# Reshaping a minibinder against an acyl carrier protein

Target, an acyl carrier protein from unclassified Acidobacteriota: MNADEIRTAIRKSVNRITGVAADDIRDTSSYRDDLGLDSLSMLELTVDIEYAFKIKVPEERLATIKTVNDTIQLVQEFLPAQA

Starting binder, 94 residues: DVIIDKEFSAEDDAEDFKSVLREIRKARRARGYDDDDFLELDVVGPGIDISATILMKDLAEELREIVRELPEELEEAADDEDARIRMRVRLRKN

Co-folded model of the target and the binder:
């Protein structure tokens, strides 16, 4: 799965949670500072991501996510490498 | 006290949990809970008996830990089609 597919899924989840248009969500967008997610919204986002991509990410890694780009990189790291 | 009671299916556990999160968020907005208020959580099912008191300021961190435990427990229960997990959340003002 490539980064564009991951980005699209993240944008869709953030749009659902916040109402911010997907086109206004950039890789550099900060969830807290730019998009206004609170702690429960961040939890909802991480649930969406883990289930959508069928991955389990260590809690300490999830706590470090601040931007969309952070999330894309994290998902790529934990996706199965099978082809 | 706001009480949220949700029965979980092994098939739709992520959606069931997100439904609980949405209800918690709705209740916080409607009732004006603050950082010193708390949430009492009970989760009961086959091989599962979780009871916790969680401060509002720690809610996301504590719930994340619980959410990470639930998928493992639900996977074990999923071999039994009749397995049921109940989550009860009570929001309380300090």
């Amino acid at each position: 799965m490539n980064a564009d597919e991951i980005r699209t899924a993240i944008r869709k989840s953030v749009n659902r949670i916040t109402g911010v248009a997907a086109d206004d969500i950039r890789d550099t967008s900060s969830y807290r500072d730019d998009l206004g997610l609170d702690s429960l919204s961040m939890l909802e986002l991480t649930v969406d991501i883990e289930y959508a991509f069928k991955i389990k990410v260590p809690e300490e890694r999830l706590a470090t996510i601040k931007t969309v780009n952070d999330t894309i990189q994290l998902v790529q790291e934990f996706l199965p490498a099978q082809a | 006290d706001v009480i949220i009671d949700k029965e979980f299916s092994a098939e739709d556990d992520a959606e069931d949990f997100k439904s609980v999160l949405r209800e918690i968020r709705k209740a916080r907005r409607a009732r004006g809970y603050d950082d010193d208020d708390f949430l009492e959580l009970d989760v009961v099912g086959p091989g599962i008996d979780i009871s916790a008191t969680i401060l509002m300021k720690d809610l996301a961190e504590e719930l994340r830990e619980i959410v990470r435990e639930l998928p493992e427990e639900l996977e074990e229960a999923a071999d039994d089609e009749d397995a049921r997990i109940r989550m009860r959340v009570r929001l309380r003002k300090n």

The site was largely helical. Along the target's Ser39 to Tyr51 stretch, hydrophobic Leu40, Leu43 and Val47 lay among acidic Glu44, Asp48 and Glu50, with Ile55 to Glu59 alongside. The binder met it with two helices. Each design was compared with the best so far, the template. All structures and effects were computed, not measured in experiments.

## Design 1

The replacements were p.Lys18Met and p.Arg64Tyr. In the binder's first helix, Lys18 lay against target Glu44 and Val47 and formed a salt bridge with Asp48; in the second, Arg64 touched target Leu43, Glu59 and Leu62. The design ranked worse. No reliable pose emerged to tell the two effects apart.

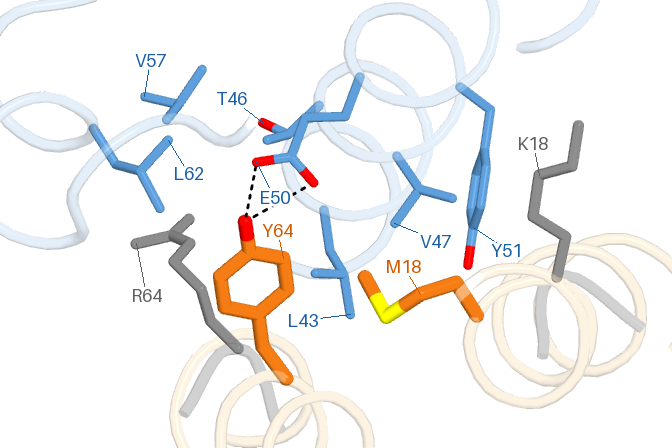
Here p.Lys18Met and p.Arg64Tyr appear near target Leu43, Val47 and Glu50, with old side chains gray, new ones orange and target residues blue. Each close-up shows one of several predicted models, with close polar atoms joined by dashes; some don't hold up in repeat predictions, and the text doesn't count them.

## Design 2

Next came p.Phe17Tyr and p.Pro71Arg. Binder Phe17 rested on target Val47, while Pro71 grazed target Tyr51. The pair was a predicted loss. The binding mode was uncertain, though a hydroxyl may be unwelcome against a valine.

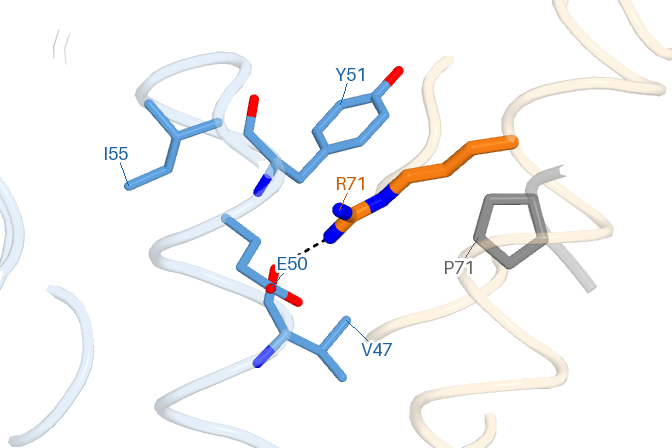
The p.Pro71Arg replacement with target Val47, Glu50, Tyr51 and Ile55.

## Design 3

This design combined p.Asp58Asn, at a loop position without steady target contact, and p.Val67Trp, where the valine scarcely reached target Val47. It was predicted to stabilize the complex and became the template. Trp67 packed against Val47, probably filling space that valine could not. Asn58 stayed clear, and binder Arg28 slipped from target Leu40.

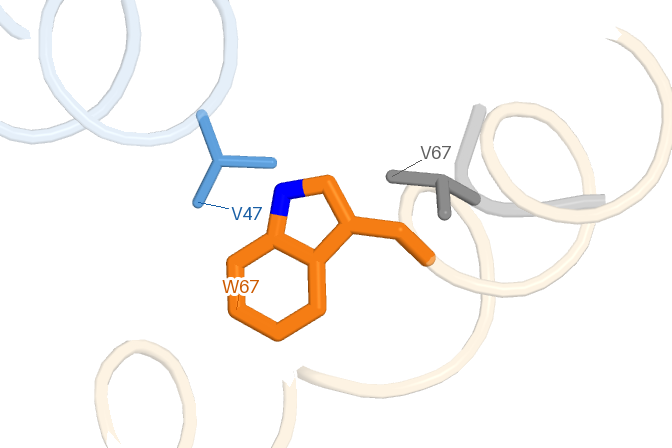
The p.Val67Trp replacement beside target Val47.

## Design 4

In p.Ala14Ile and p.Glu61Ser, the old alanine sat against target Tyr51 and the glutamate brushed target Glu59. Predicted affinity was essentially unchanged, and the template stayed. Both new residues kept those partners, while nearby contacts shifted with no apparent net benefit.

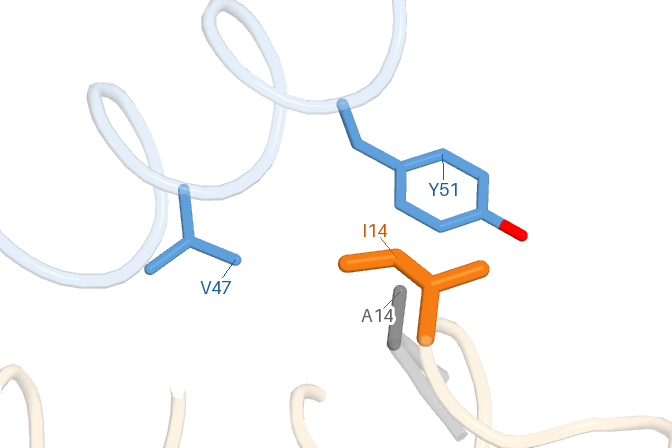
The p.Ala14Ile replacement with target Val47 and Tyr51.

## Design 5

Two first-helix arginines changed, through p.Arg22Tyr and p.Arg25Ile. Arg22 had a salt bridge to target Glu44, and Arg25 a hydrogen bond to target Ser41. The result was expected to be a weaker binder. Tyr22 hydrogen-bonded to target Asp48 and Ile25 touched Leu40 and Glu44, but this apparently did not repay the lost salt bridge and binder Phe17's lost packing.

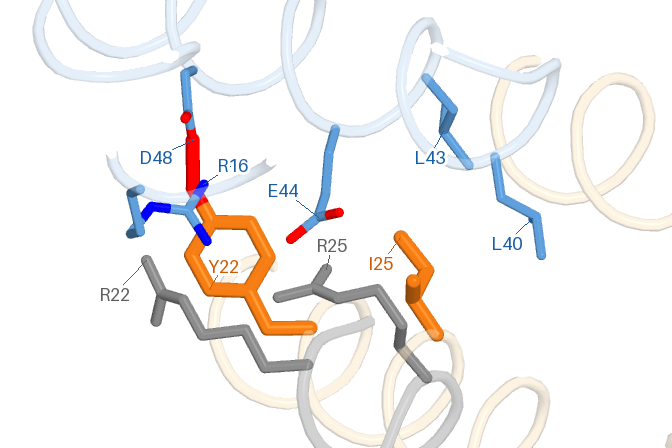
With the old binder overlaid on the new pose, p.Arg22Tyr and p.Arg25Ile appear near target Leu40, Glu44 and Asp48.

## Design 6

Here p.Arg28Lys altered a marginal contact with target Leu40, and p.Arg64Glu reversed a charge that by now paired with target Glu59. Predicted affinity decreased. Lys28 found no steady partner, and Glu64 set one carboxylate beside another, a likely source of repulsion.

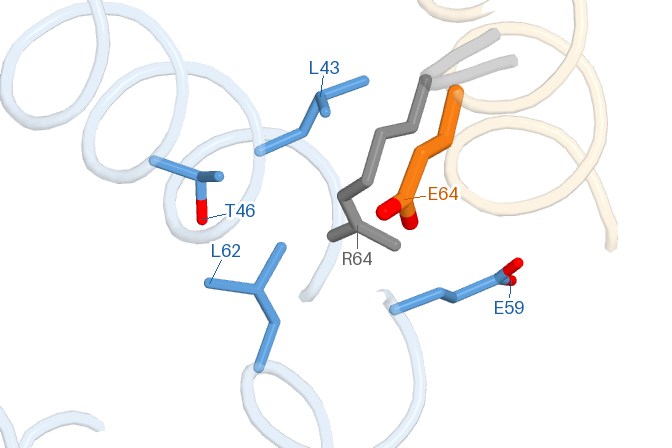
The p.Arg64Glu replacement among target Leu43, Glu59 and Leu62.

## Design 7

This design brought together p.Lys18Met, p.Arg25Lys and p.Pro71Arg. Lys18 paired with target Asp48 but lay near positively charged target Arg16, Arg25 bonded to target Ser41, and Pro71 had no steady contact. The trio was a predicted gain and was carried forward.

Met18 kept the packing without the like-charge encounter. Lys25 held Ser41 and added target Leu40 and a salt bridge to Glu44. Arg71 paired with target Glu50 and reached Lys56 and the Ile55 backbone, while binder Glu75 paired with Lys56. The broader charge pairing probably helped, although no replacement was isolated. The earlier losses involving Met18 and Arg71 may have come from their companions.

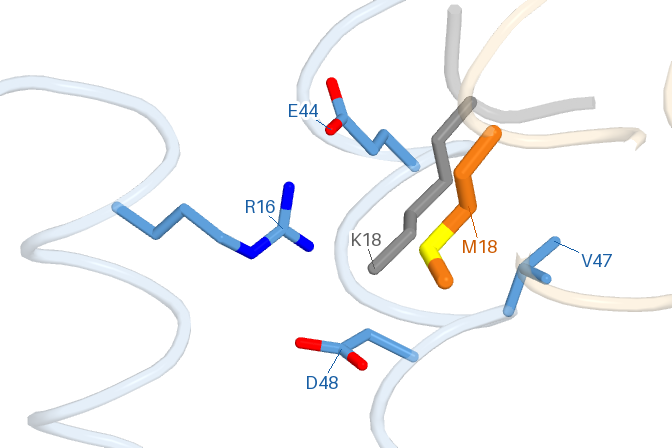
The p.Lys18Met replacement with target Arg16, Glu44, Val47 and Asp48.

## Design 8

The second helix received p.Ala60Asn and p.Trp67His, where the old residues lay on target Ser39 and Val47, respectively. These were predicted to destabilize the complex severely. The pose could not be trusted; crowding at position 60 and reduced hydrophobic cover at 67 were both plausible causes.

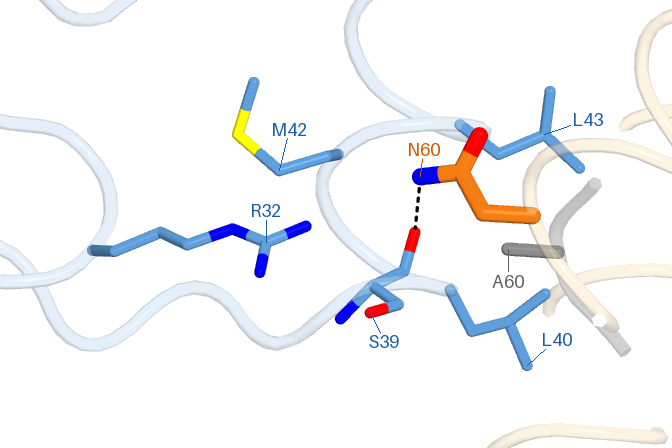
The p.Ala60Asn replacement near target Ser39, Leu40 and Leu43.

## Design 9

With p.Leu21Ser and p.Glu61Asp, the binder changed a leucine nestled against target Leu43 and Glu44 and a glutamate that just reached target Glu59. It ranked far worse, without a dependable pose. Removing central hydrophobic bulk seemed the likelier cause, given the peripheral role of position 61.

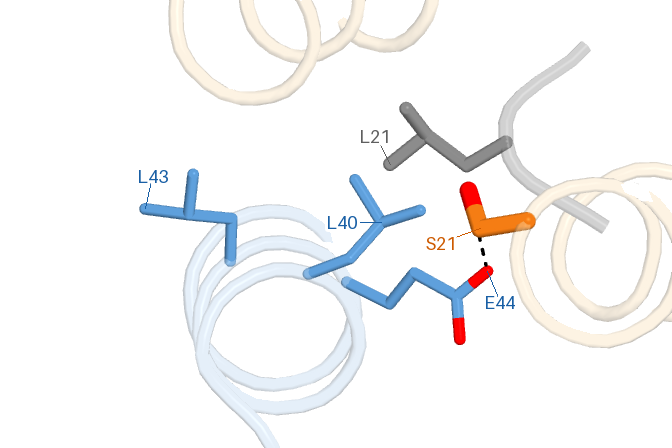
The p.Leu21Ser replacement with target Leu40, Leu43 and Glu44.

## Design 10

The replacements were p.Met18Arg, p.Lys25His and p.Trp67Tyr. Met18 and Trp67 both covered target Val47, and Lys25 paired with target Glu44. A large predicted loss followed. Arg18 paired with target Asp48 but left Val47 and brought positive charge back near Arg16. His25 bonded to target Ser41 without the Glu44 salt bridge, and Tyr67 offered Val47 a smaller ring. Each may have contributed.

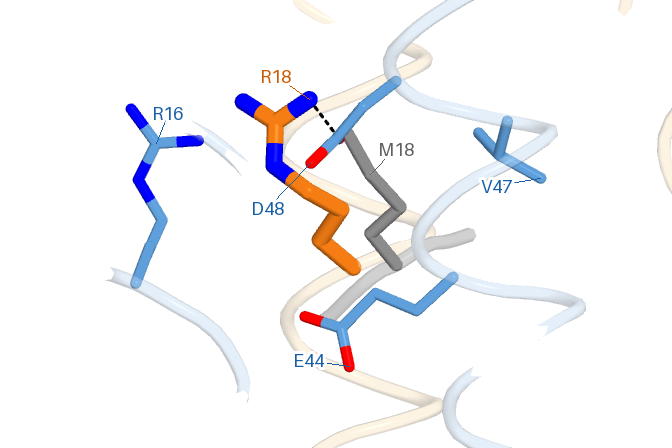
The p.Met18Arg replacement with target Arg16, Glu44, Val47 and Asp48.

## Design 11

Two binder glutamates changed, through p.Glu23Gln and p.Glu65His. Glu23 had no steady target contact, whereas Glu65 lay near target Glu59. Predicted affinity increased, making this the template. Gln23 remained unengaged and His65 hydrogen-bonded to Glu59, suggesting a benefit from relieved repulsion.

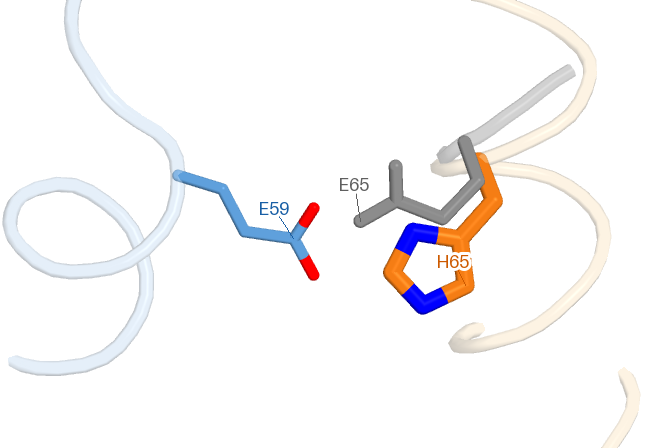
The p.Glu65His replacement beside target Glu59.

## Design 12

Here p.Glu61Arg, at a position now lacking steady contact, accompanied p.Arg64Tyr, where arginine lay along target Leu43 and Glu59. The design ranked worse. Arg61 only skimmed Glu59, while Tyr64 added target Leu62 and hydrogen bonds to Glu50 and the Val57 backbone. These richer contacts did not explain the result.

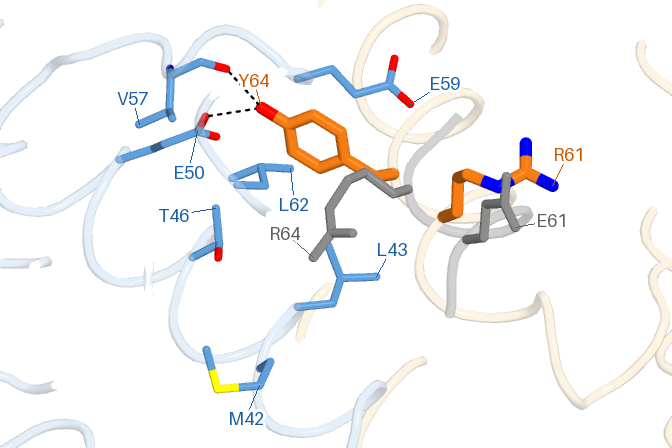
The p.Glu61Arg and p.Arg64Tyr replacements near target Leu43, Glu50, Val57 and Glu59.

## Design 13

This time p.Arg64Tyr, again removing the arginine from target Leu43 and Glu59, came with p.Leu74Phe, which changed a residue without steady target contact. A weaker binder was expected. Tyr64 made the same hydrogen bonds, Phe74 found no partner, and binder Phe17 left target Leu43. Every design lacking Arg64 had lost ground, suggesting that its positive charge suited these acidic surroundings.

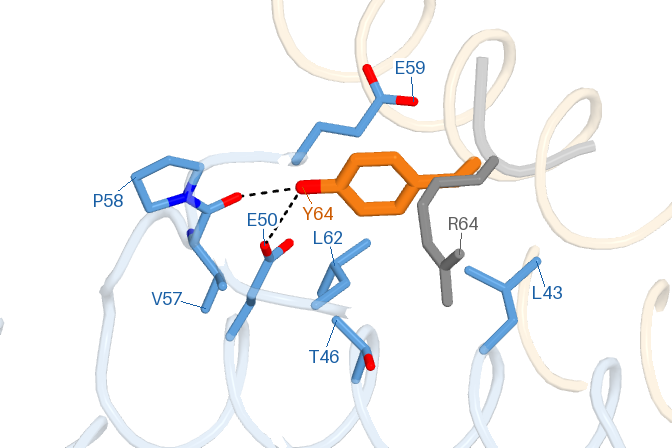
The p.Arg64Tyr replacement with target Leu43, Glu50, Val57 and Glu59.

## Design 14

In p.Ala14Gly and p.Arg28Lys, the alanine had rested on target Tyr51 and the arginine had grazed target Leu40. The combination was predicted to destabilize the complex. Gly14 barely reached Tyr51, although binder Trp67 and Arg71 now touched it, and Lys28 again lacked a partner. Glycine probably cost packing and helix stability, but Lys28 could share the blame.

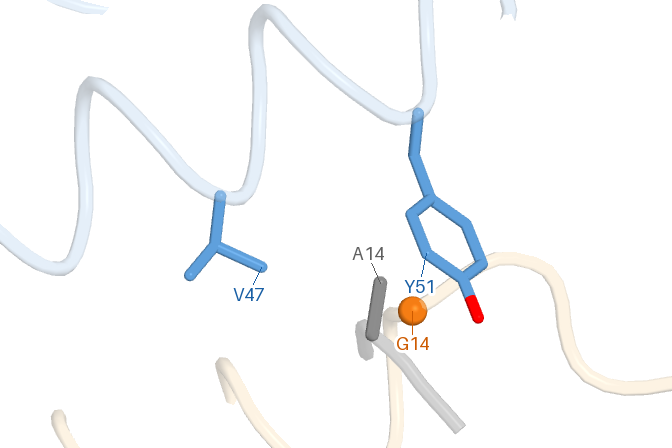
The p.Ala14Gly replacement with target Val47 and Tyr51.

## Design 15

The replacements p.Met18Asn and p.Ala60Thr changed a methionine spanning target Glu44, Val47 and Asp48 and an alanine against target Ser39 and Leu40. Predicted affinity fell. Asn18 hydrogen-bonded to Asp48 and the Glu44 backbone, while Thr60 traded Leu40 for Leu43. Both spots may prefer nonpolar side chains, since a buried polar group must give up its water.

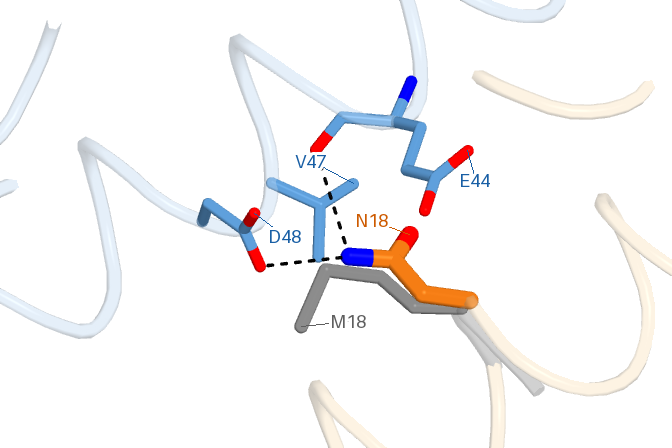
The p.Met18Asn replacement with target Glu44, Val47 and Asp48.

## Design 16

This design paired p.Asp13Tyr with p.Leu59Ala. Binder Asp13 no longer had a steady contact, and Leu59 packed against target Leu40. It ranked better and became the template. Tyr13 found no steady partner and Ala59 only brushed Leu40, so the contacts left the predicted gain unexplained.

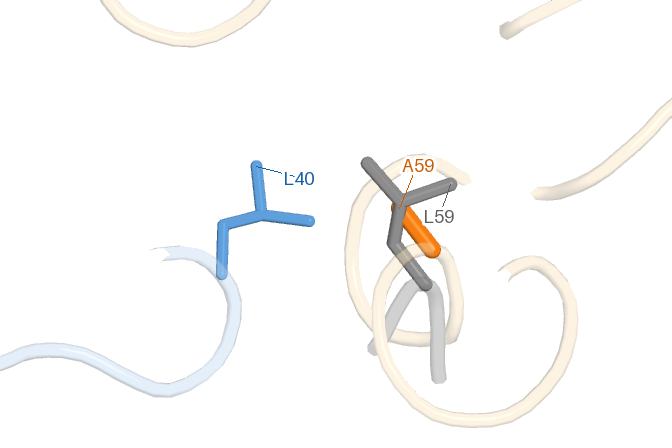
The p.Leu59Ala replacement beside target Leu40.

## The resulting binder

Design 16 was the best overall, ranking far better than the start, with a confidently predicted interface. It carried p.Asp13Tyr, p.Lys18Met, p.Glu23Gln, p.Arg25Lys, p.Asp58Asn, p.Leu59Ala, p.Glu65His, p.Val67Trp and p.Pro71Arg.

Its sequence: DVIIDKEFSAEDYAEDFMSVLRQIKKARRARGYDDDDFLELDVVGPGIDISATILMKNAAEELRHIWRELREELEEAADDEDARIRMRVRLRKN

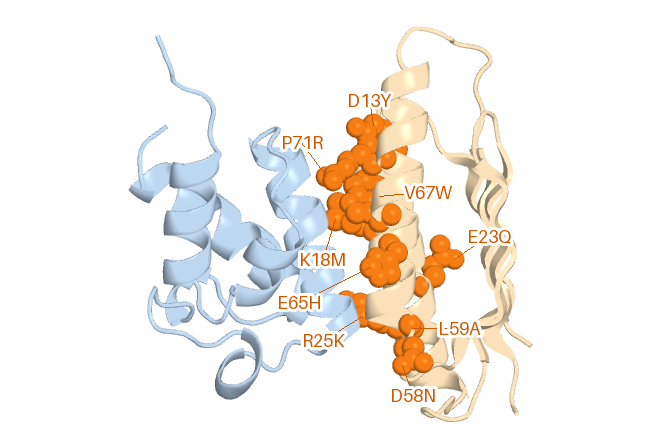
The whole final complex, with the target pale blue, the binder pale orange and side chains differing from the start as orange spheres.

## What this target wants

The predictions favored hydrophobic cover over target Leu43 and Val47, supplied by binder Phe17, Met18, Leu21 and Trp67. Alanine suited binder position 60, against target Ser39 and Leu40, while position 14, against target Tyr51, accepted alanine or isoleucine.

Around this core they favored complementary charge: binder Arg22 and Lys25 at target Glu44, Arg71 at target Glu50, Arg64 and Arg68 alongside target Glu59, and Glu75 at target Lys56.

They argued against acidic side chains at binder positions 64 and 65, tyrosine at 64, glycine at 14, smaller rings at 67 and polar replacements in the core, even those adding hydrogen bonds. Because replacements always came in groups, each of these preferences remained an inference.